The target is a DUF6968 domain-containing protein from Pseudomonadota.

Target sequence: MSTEQDDFQVSLERRLKVQRNPDSIVDIIIQIGYPKWTEPDIEARCPVAIRGDLGRVSDIAGIDPIDAMKNALTFVETYLKQKDSQTKVLWPDGESYF

Starting nanobody (VHH) binder, numbered sequentially along the chain: QVQLVESGGGLVQAGASLRLSCAASGSIFTNPMLFSGWYRQAPGKQRELVAAIRIRDGIANYADSVKGRFTISRDRAKNMVYLQMNSLKPEDTAVYYCNFKSYRGGRWEESWGQGTQVTVSS

Predicted structure:
Amino acid sequence: MSTEQDDFQVSLERRLKVQRNPDSIVDIIIQIGYPKWTEPDIEARCPVAIRGDLGRVSDIAGIDPIDAMKNALTFVETYLKQKDSQTKVLWPDGESYF
Amino acid sequence: QVQLVESGGGLVQAGASLRLSCAASGSIFTNPMLFSGWYRQAPGKQRELVAAIRIRDGIANYADSVKGRFTISRDRAKNMVYLQMNSLKPEDTAVYYCNFKSYRGGRWEESWGQGTQVTVSS
């Protein structure tokens, strides 16, 4: 995976914060791209990035574009839940995300 | 890291059948976001996806060039994915690779086998 060319057209975005300890709060941005067939009628992919954190990840696979988007959203929620168990994921106003 | 081992390749005559197997290490088949596929690569050509399957429920898609001749399937209890190849043609000659795509350990990952050779003589 190359990170130097990691732009994609963003379809959905959510801004959050991560508090690693009382003195370390950083911004992250969840970005979901447009799902599309990458192998016509066989497989689709959906771009995902967690800017300020995981960065751009491998495009998320699905058996069609809707499935790829569903899997992308599931990936993000699962990742954030795991991150919240180790640090604190917050809305921009400081309220707990979970 | 998931390890994948393909088997079942060989040299056959046109019109014959072969069944490829892909054994996966670990308990990855319990992952609800697990996808697998068979790719093939002939000399001098790009690797192409010929069949894909969503492991959770077995829904599968195929390239036009193999529809009606190839069937991808999985056995969740044995951690296996299969490609049944019928009515083989010389143009099916390639190295066949199995691939798995999953969310694991907080990341979206892909894993590949080393491939198995299929040669179809006329």

All structures and changes in binding reported here are computed predictions, not measurements.

## Variant 1

The binder's CDR2 receives A to I at position 52 and R to I at position 54. Predicted binding falls sharply, and no reliable pose emerges. A52 only grazed target I42, whereas R54 packed against target I63 and formed a salt bridge with D67. Losing that charge pair is a plausible cause, though crowding at 52 could contribute.

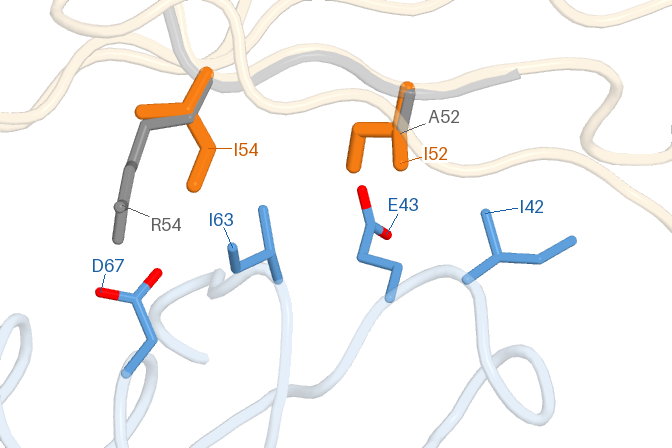
The edits to I at 52 and 54, overlaid on the earlier pose near target I42, I63 and D67, with old side chains gray, new ones orange and target residues blue. Dashes in these pictures mark polar contacts in a single prediction; the text follows the consensus of the predictions, so the two can differ.

## Variant 2

R to V at position 54 and G to R at position 106 give a much poorer predicted binder, with no dependable placement. Valine cannot pair with target D67, and arginine adds bulk in CDR3, where G106 skimmed target L54, F75, Y79 and Q82. Either could be responsible.

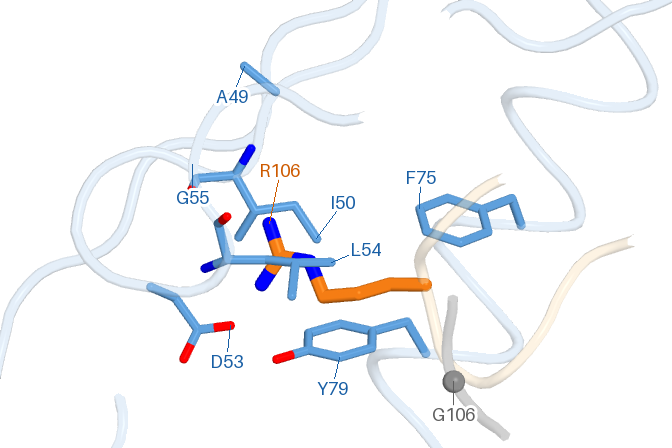
G to R at 106, overlaid on the earlier pose near target L54, F75 and Y79.

## Variant 3

With Y to A at position 103, the modelled interface improves, and this becomes the current lead. The CDR3 tyrosine packed against target F75 and T78 and hydrogen-bonded to Q82; alanine keeps only F75. Fewer contacts do not explain the gain, although a small residue may let the loop settle more easily.

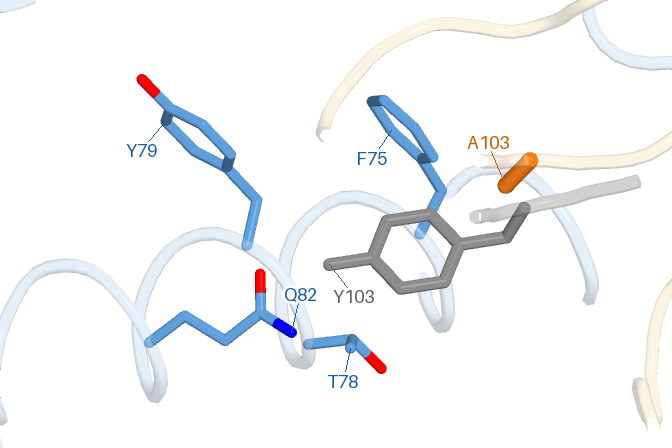
Y to A at 103, with target F75, T78, Y79 and Q82.

## Variant 4

N to M at position 61 is predicted to diminish binding greatly, leaving the pose uncertain. In CDR2, N61 packed against target I42 and I63 and hydrogen-bonded to the backbone of both. Methionine lacks the amide, which suggests that these bonds anchor the binder.

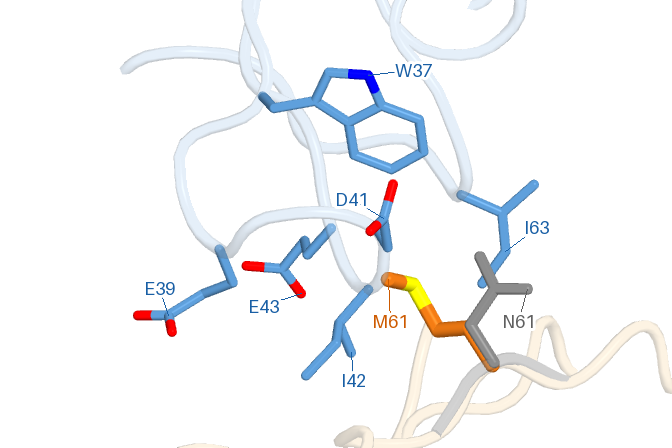
N to M at 61, overlaid on the earlier pose near target I42 and I63.

## Variant 5

After R to T at position 56 and E to I at position 110, the modelled interface deteriorates severely and has no reliable pose. Binder R56 lay near the like-charged target K70, while E110 formed a salt bridge with target R45. Removing an attraction seems likelier to hurt than removing a repulsion, but the edits are not separated.

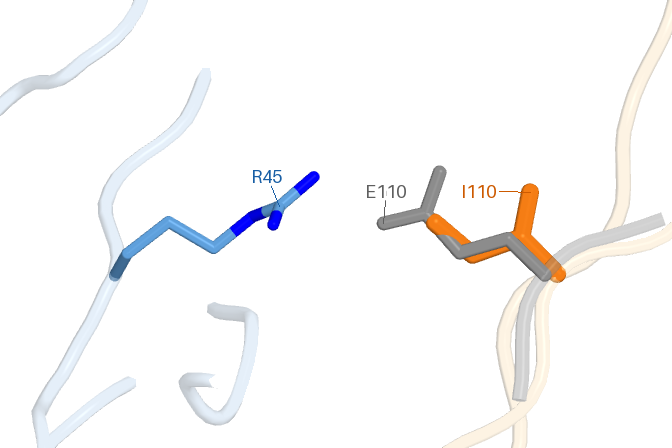
E to I at 110, with target R45.

## Variant 6

Combining M to L at position 33 with W to F at position 108 yields a poorer predicted binder. In CDR1, L33 keeps methionine's contacts with target N71, T74 and F75. In CDR3, F108 still lies against target S58, I60 and A61, but cannot donate tryptophan's hydrogen bond to the D59 backbone, a possible reason for the decline. Binder F35 also loses target N71.

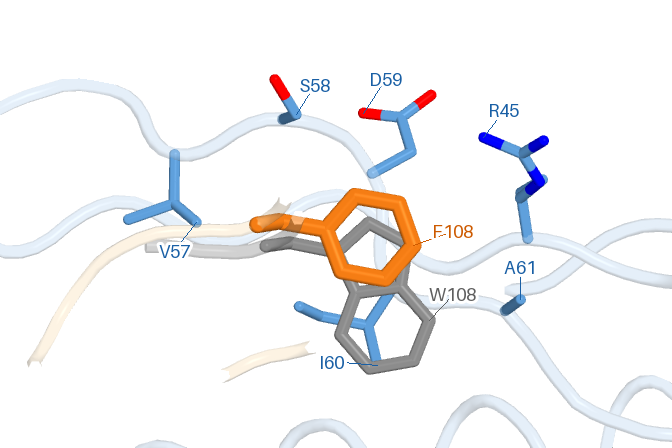
W to F at 108, with target S58, D59, I60 and A61.

## Variant 7

The edits are N to W at position 61 and R to M at position 107. Predicted binding drops steeply, with no trustworthy pose. Binder R107 only brushed target F75, so suspicion falls on position 61, where a bulky ring replaces the amide that bonded to the backbone of target I42 and I63.

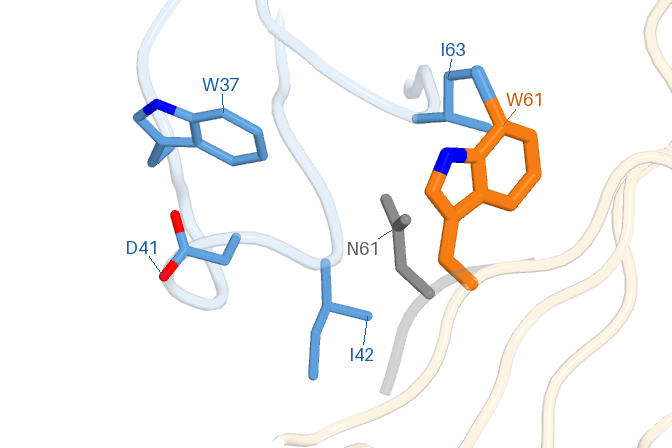
N to W at 61, with target W37, D41, I42 and I63.

## Variant 8

K to H at position 101 and G to D at position 106 are predicted to diminish binding. In CDR3, K101 packed against target E43 and R45 and formed a salt bridge with E43. The mostly neutral histidine keeps only a hydrogen bond to E43, perhaps a poor exchange despite easing repulsion from R45. D106 gains packing on target L54 and Y79, but binder F35 loses target N71, and W108 loses its backbone bond.

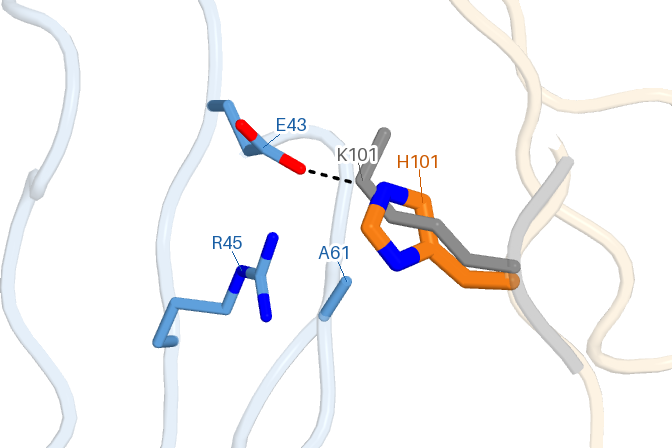
K to H at 101, with target E43, R45 and A61.

## Variant 9

M to L at position 33 with F to I at position 35 makes a better predicted binder, and both edits enter the current lead. L33 retains target N71, T74 and F75. The smaller I35 keeps target G62 and trades N71 for A61, possibly fitting this strand more closely. Binder R56 also gains a salt bridge with target D67.

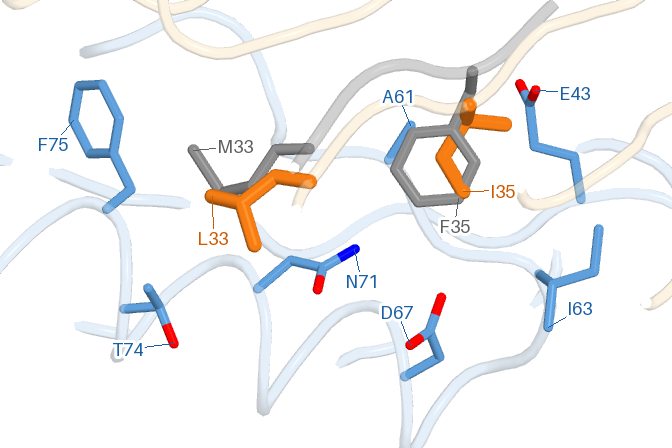
M to L at 33 and F to I at 35, with target A61, N71, T74 and F75.

## Variant 10

R to S at position 56 and W to Y at position 108 are predicted to boost binding, and both are carried forward. S56 makes no lasting contact, giving up the bridge to target D67 but also the repulsion from K70. Y108 packs against target D59, I60 and F75 and hydrogen-bonds to the backbone of A61 instead of D59. A ring with a hydrogen-bond donor appears to suit this site, though neither edit is tested alone.

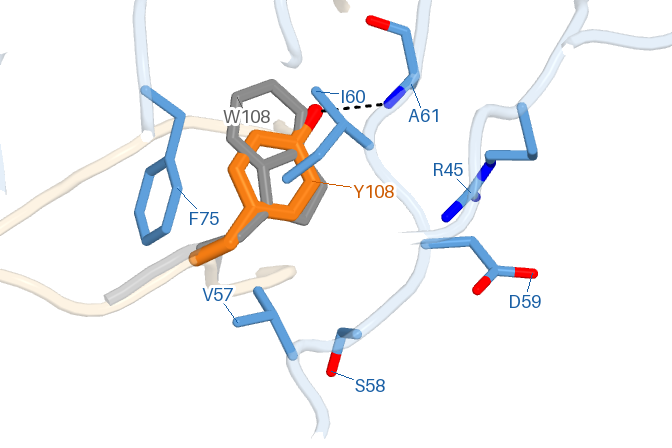
W to Y at 108, with target D59, I60, A61 and F75.

## Variant 11

This variant has I to V at position 55, I to T at position 59, S to Y at position 102 and G to R at position 106. The modelled interface improves, and all four join the current lead. Binder positions 55 and 102 still make no stable contact, and T59 preserves packing on target I63. R106 rests against target L54 and Y79, which glycine only skimmed, while Y108 adds packing on target S58 and A61. These contacts may explain the gain, and tolerance of R106 here points to V54 as the problem in variant 2.

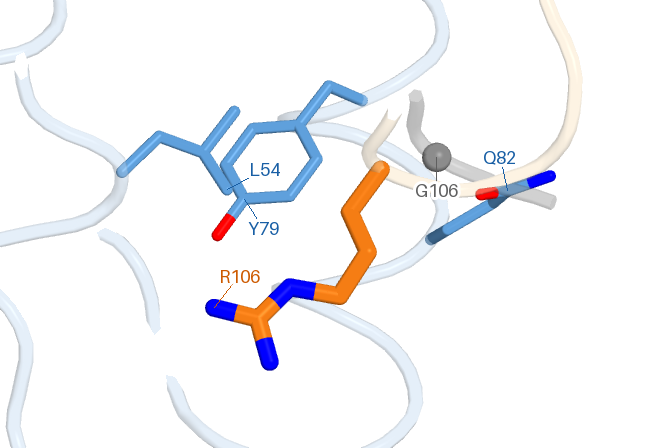
G to R at 106, with target L54, Y79 and Q82.

## Variant 12

R to G at position 54 produces a far poorer predicted binder. Glycine loses target D67 and scarcely reaches I63. CDR1 contacts shift too: L33 leaves target N71, T74 and F75, while L34 picks up N71 and I35 adds E43 and I63. This single edit suggests that R54 also helps hold the neighbouring loop against the target helix.

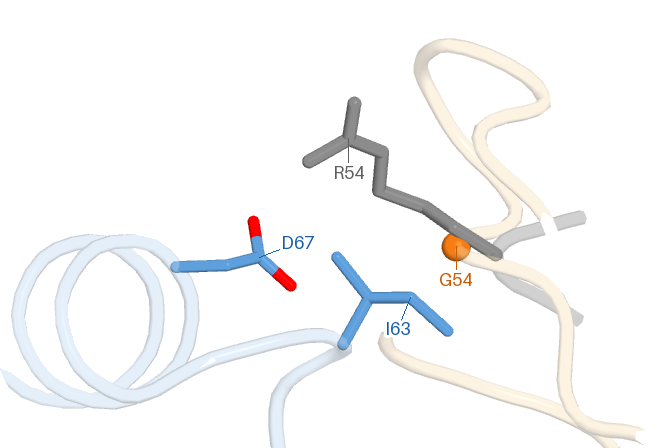
R to G at 54, with target I63 and D67.

## Variant 13

The edits are L to R at position 33, R to K at position 54, N to D at position 61 and A to S at position 103. Predicted binding diminishes drastically, and no pose is reliable. R33 brings charge to a site that packed on target F75, and D61 cannot donate side-chain hydrogen bonds to the target backbone. Both are plausible liabilities, but the changes beside target D67 (K54) and F75 (S103) may contribute.

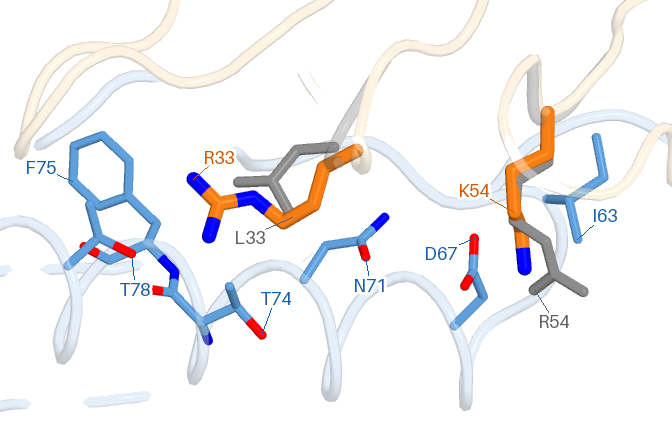
L to R at 33 and R to K at 54, overlaid on the earlier pose near target D67, N71 and F75.

## Variant 14

L to M at position 33 and I to L at position 35 leave predicted binding essentially unchanged, so the current lead stays. M33 touches the same target residues as leucine. L35 adds target E43 and I63 to A61 and G62, and binder N61 gains packing on I63, without evident benefit. Both CDR1 sites seem to tolerate similar hydrophobic residues.

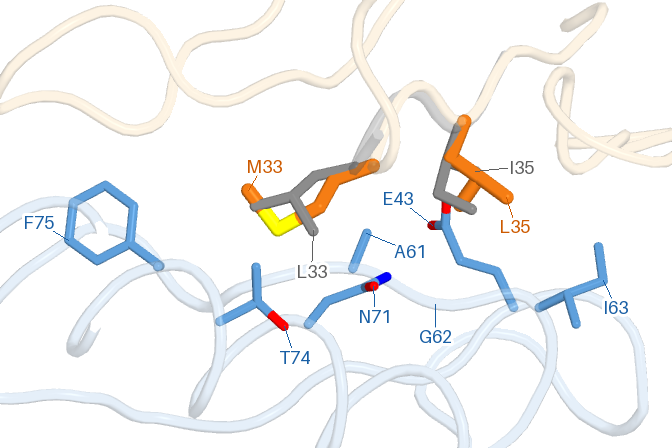
L to M at 33 and I to L at 35, with target E43, A61, I63 and F75.

## Variant 15

With L to D at position 33, R to K at position 54, T to E at position 59 and Y to E at position 108, the modelled interface deteriorates greatly and the pose is unresolved. K54 stays positive, but three acids replace residues that packed on target F75, I63 and I60, respectively. Burying these charges near an already acidic surface is probably costly, though no edit is isolated.

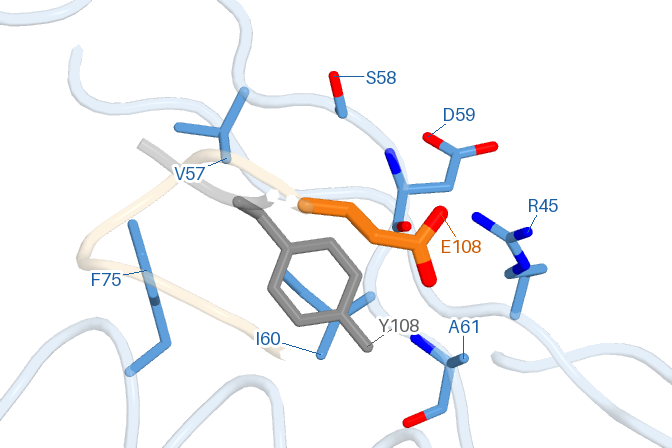
Y to E at 108, overlaid on the earlier pose near target D59, I60 and A61.

## Variant 16

R to K at position 54 with Y to I at position 108 is a poorer predicted binder. K54 keeps the packing and the bridge to target D67, and adds a hydrogen bond to N71. I108 packs on target V57, S58, I60 and F75 but loses the A61 backbone bond. Binder I35 gains target E43, while E110 loses its bridge to target R45. As with F108, a missing donor may matter, although lysine could share the blame.

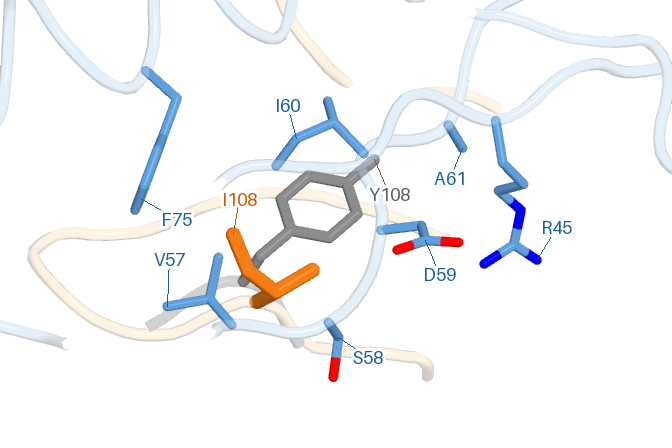
Y to I at 108, with target V57, S58, I60, A61 and F75.

## Final design

Variant 11, which includes the edits from variants 3, 9 and 10, is the best overall. It is a far better predicted binder than the start, with a confidently modelled interface.

Final sequence: QVQLVESGGGLVQAGASLRLSCAASGSIFTNPLLISGWYRQAPGKQRELVAAIRVSDGTANYADSVKGRFTISRDRAKNMVYLQMNSLKPEDTAVYYCNFKYARGRRYEESWGQGTQVTVSS

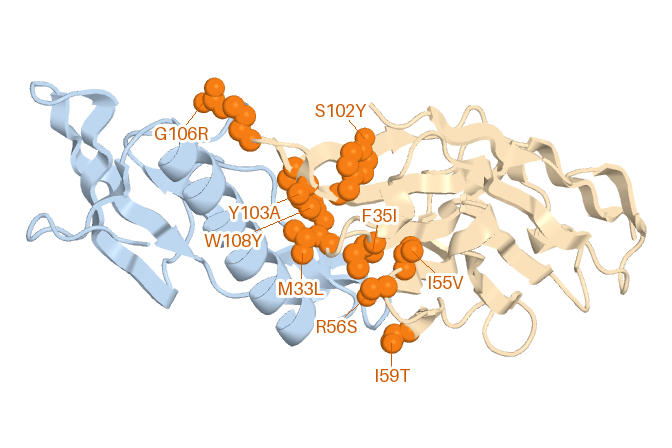
The final complex, with the target pale blue, the binder pale orange and side chains that differ from the start as orange spheres.

The predictions favor a binder anchored by R54, which pairs with target D67, and N61, whose amide bonds to the backbone of target I42 and I63. Single edits support both. They also favor a small residue at binder position 103, beside target F75.

Combined edits suggest medium-sized hydrophobic residues at binder positions 33 and 35, against the target helix and strand respectively, and an aromatic hydrogen-bond donor at 108 for target residues 58 to 61. Binder K101 and E110 supply charge partners for target E43 and R45. Binder R106 covers target L54 and Y79, T59 meets target I63, and the untested framework residue L49 packs on target E39, I42 and E43.

The predictions argue against removing the positive charge at binder position 54 or the amide at 61 and, less certainly, against losing the donor at 108 or placing charges at 33, 59 and 108. Extra contacts alone do not ensure better predicted binding.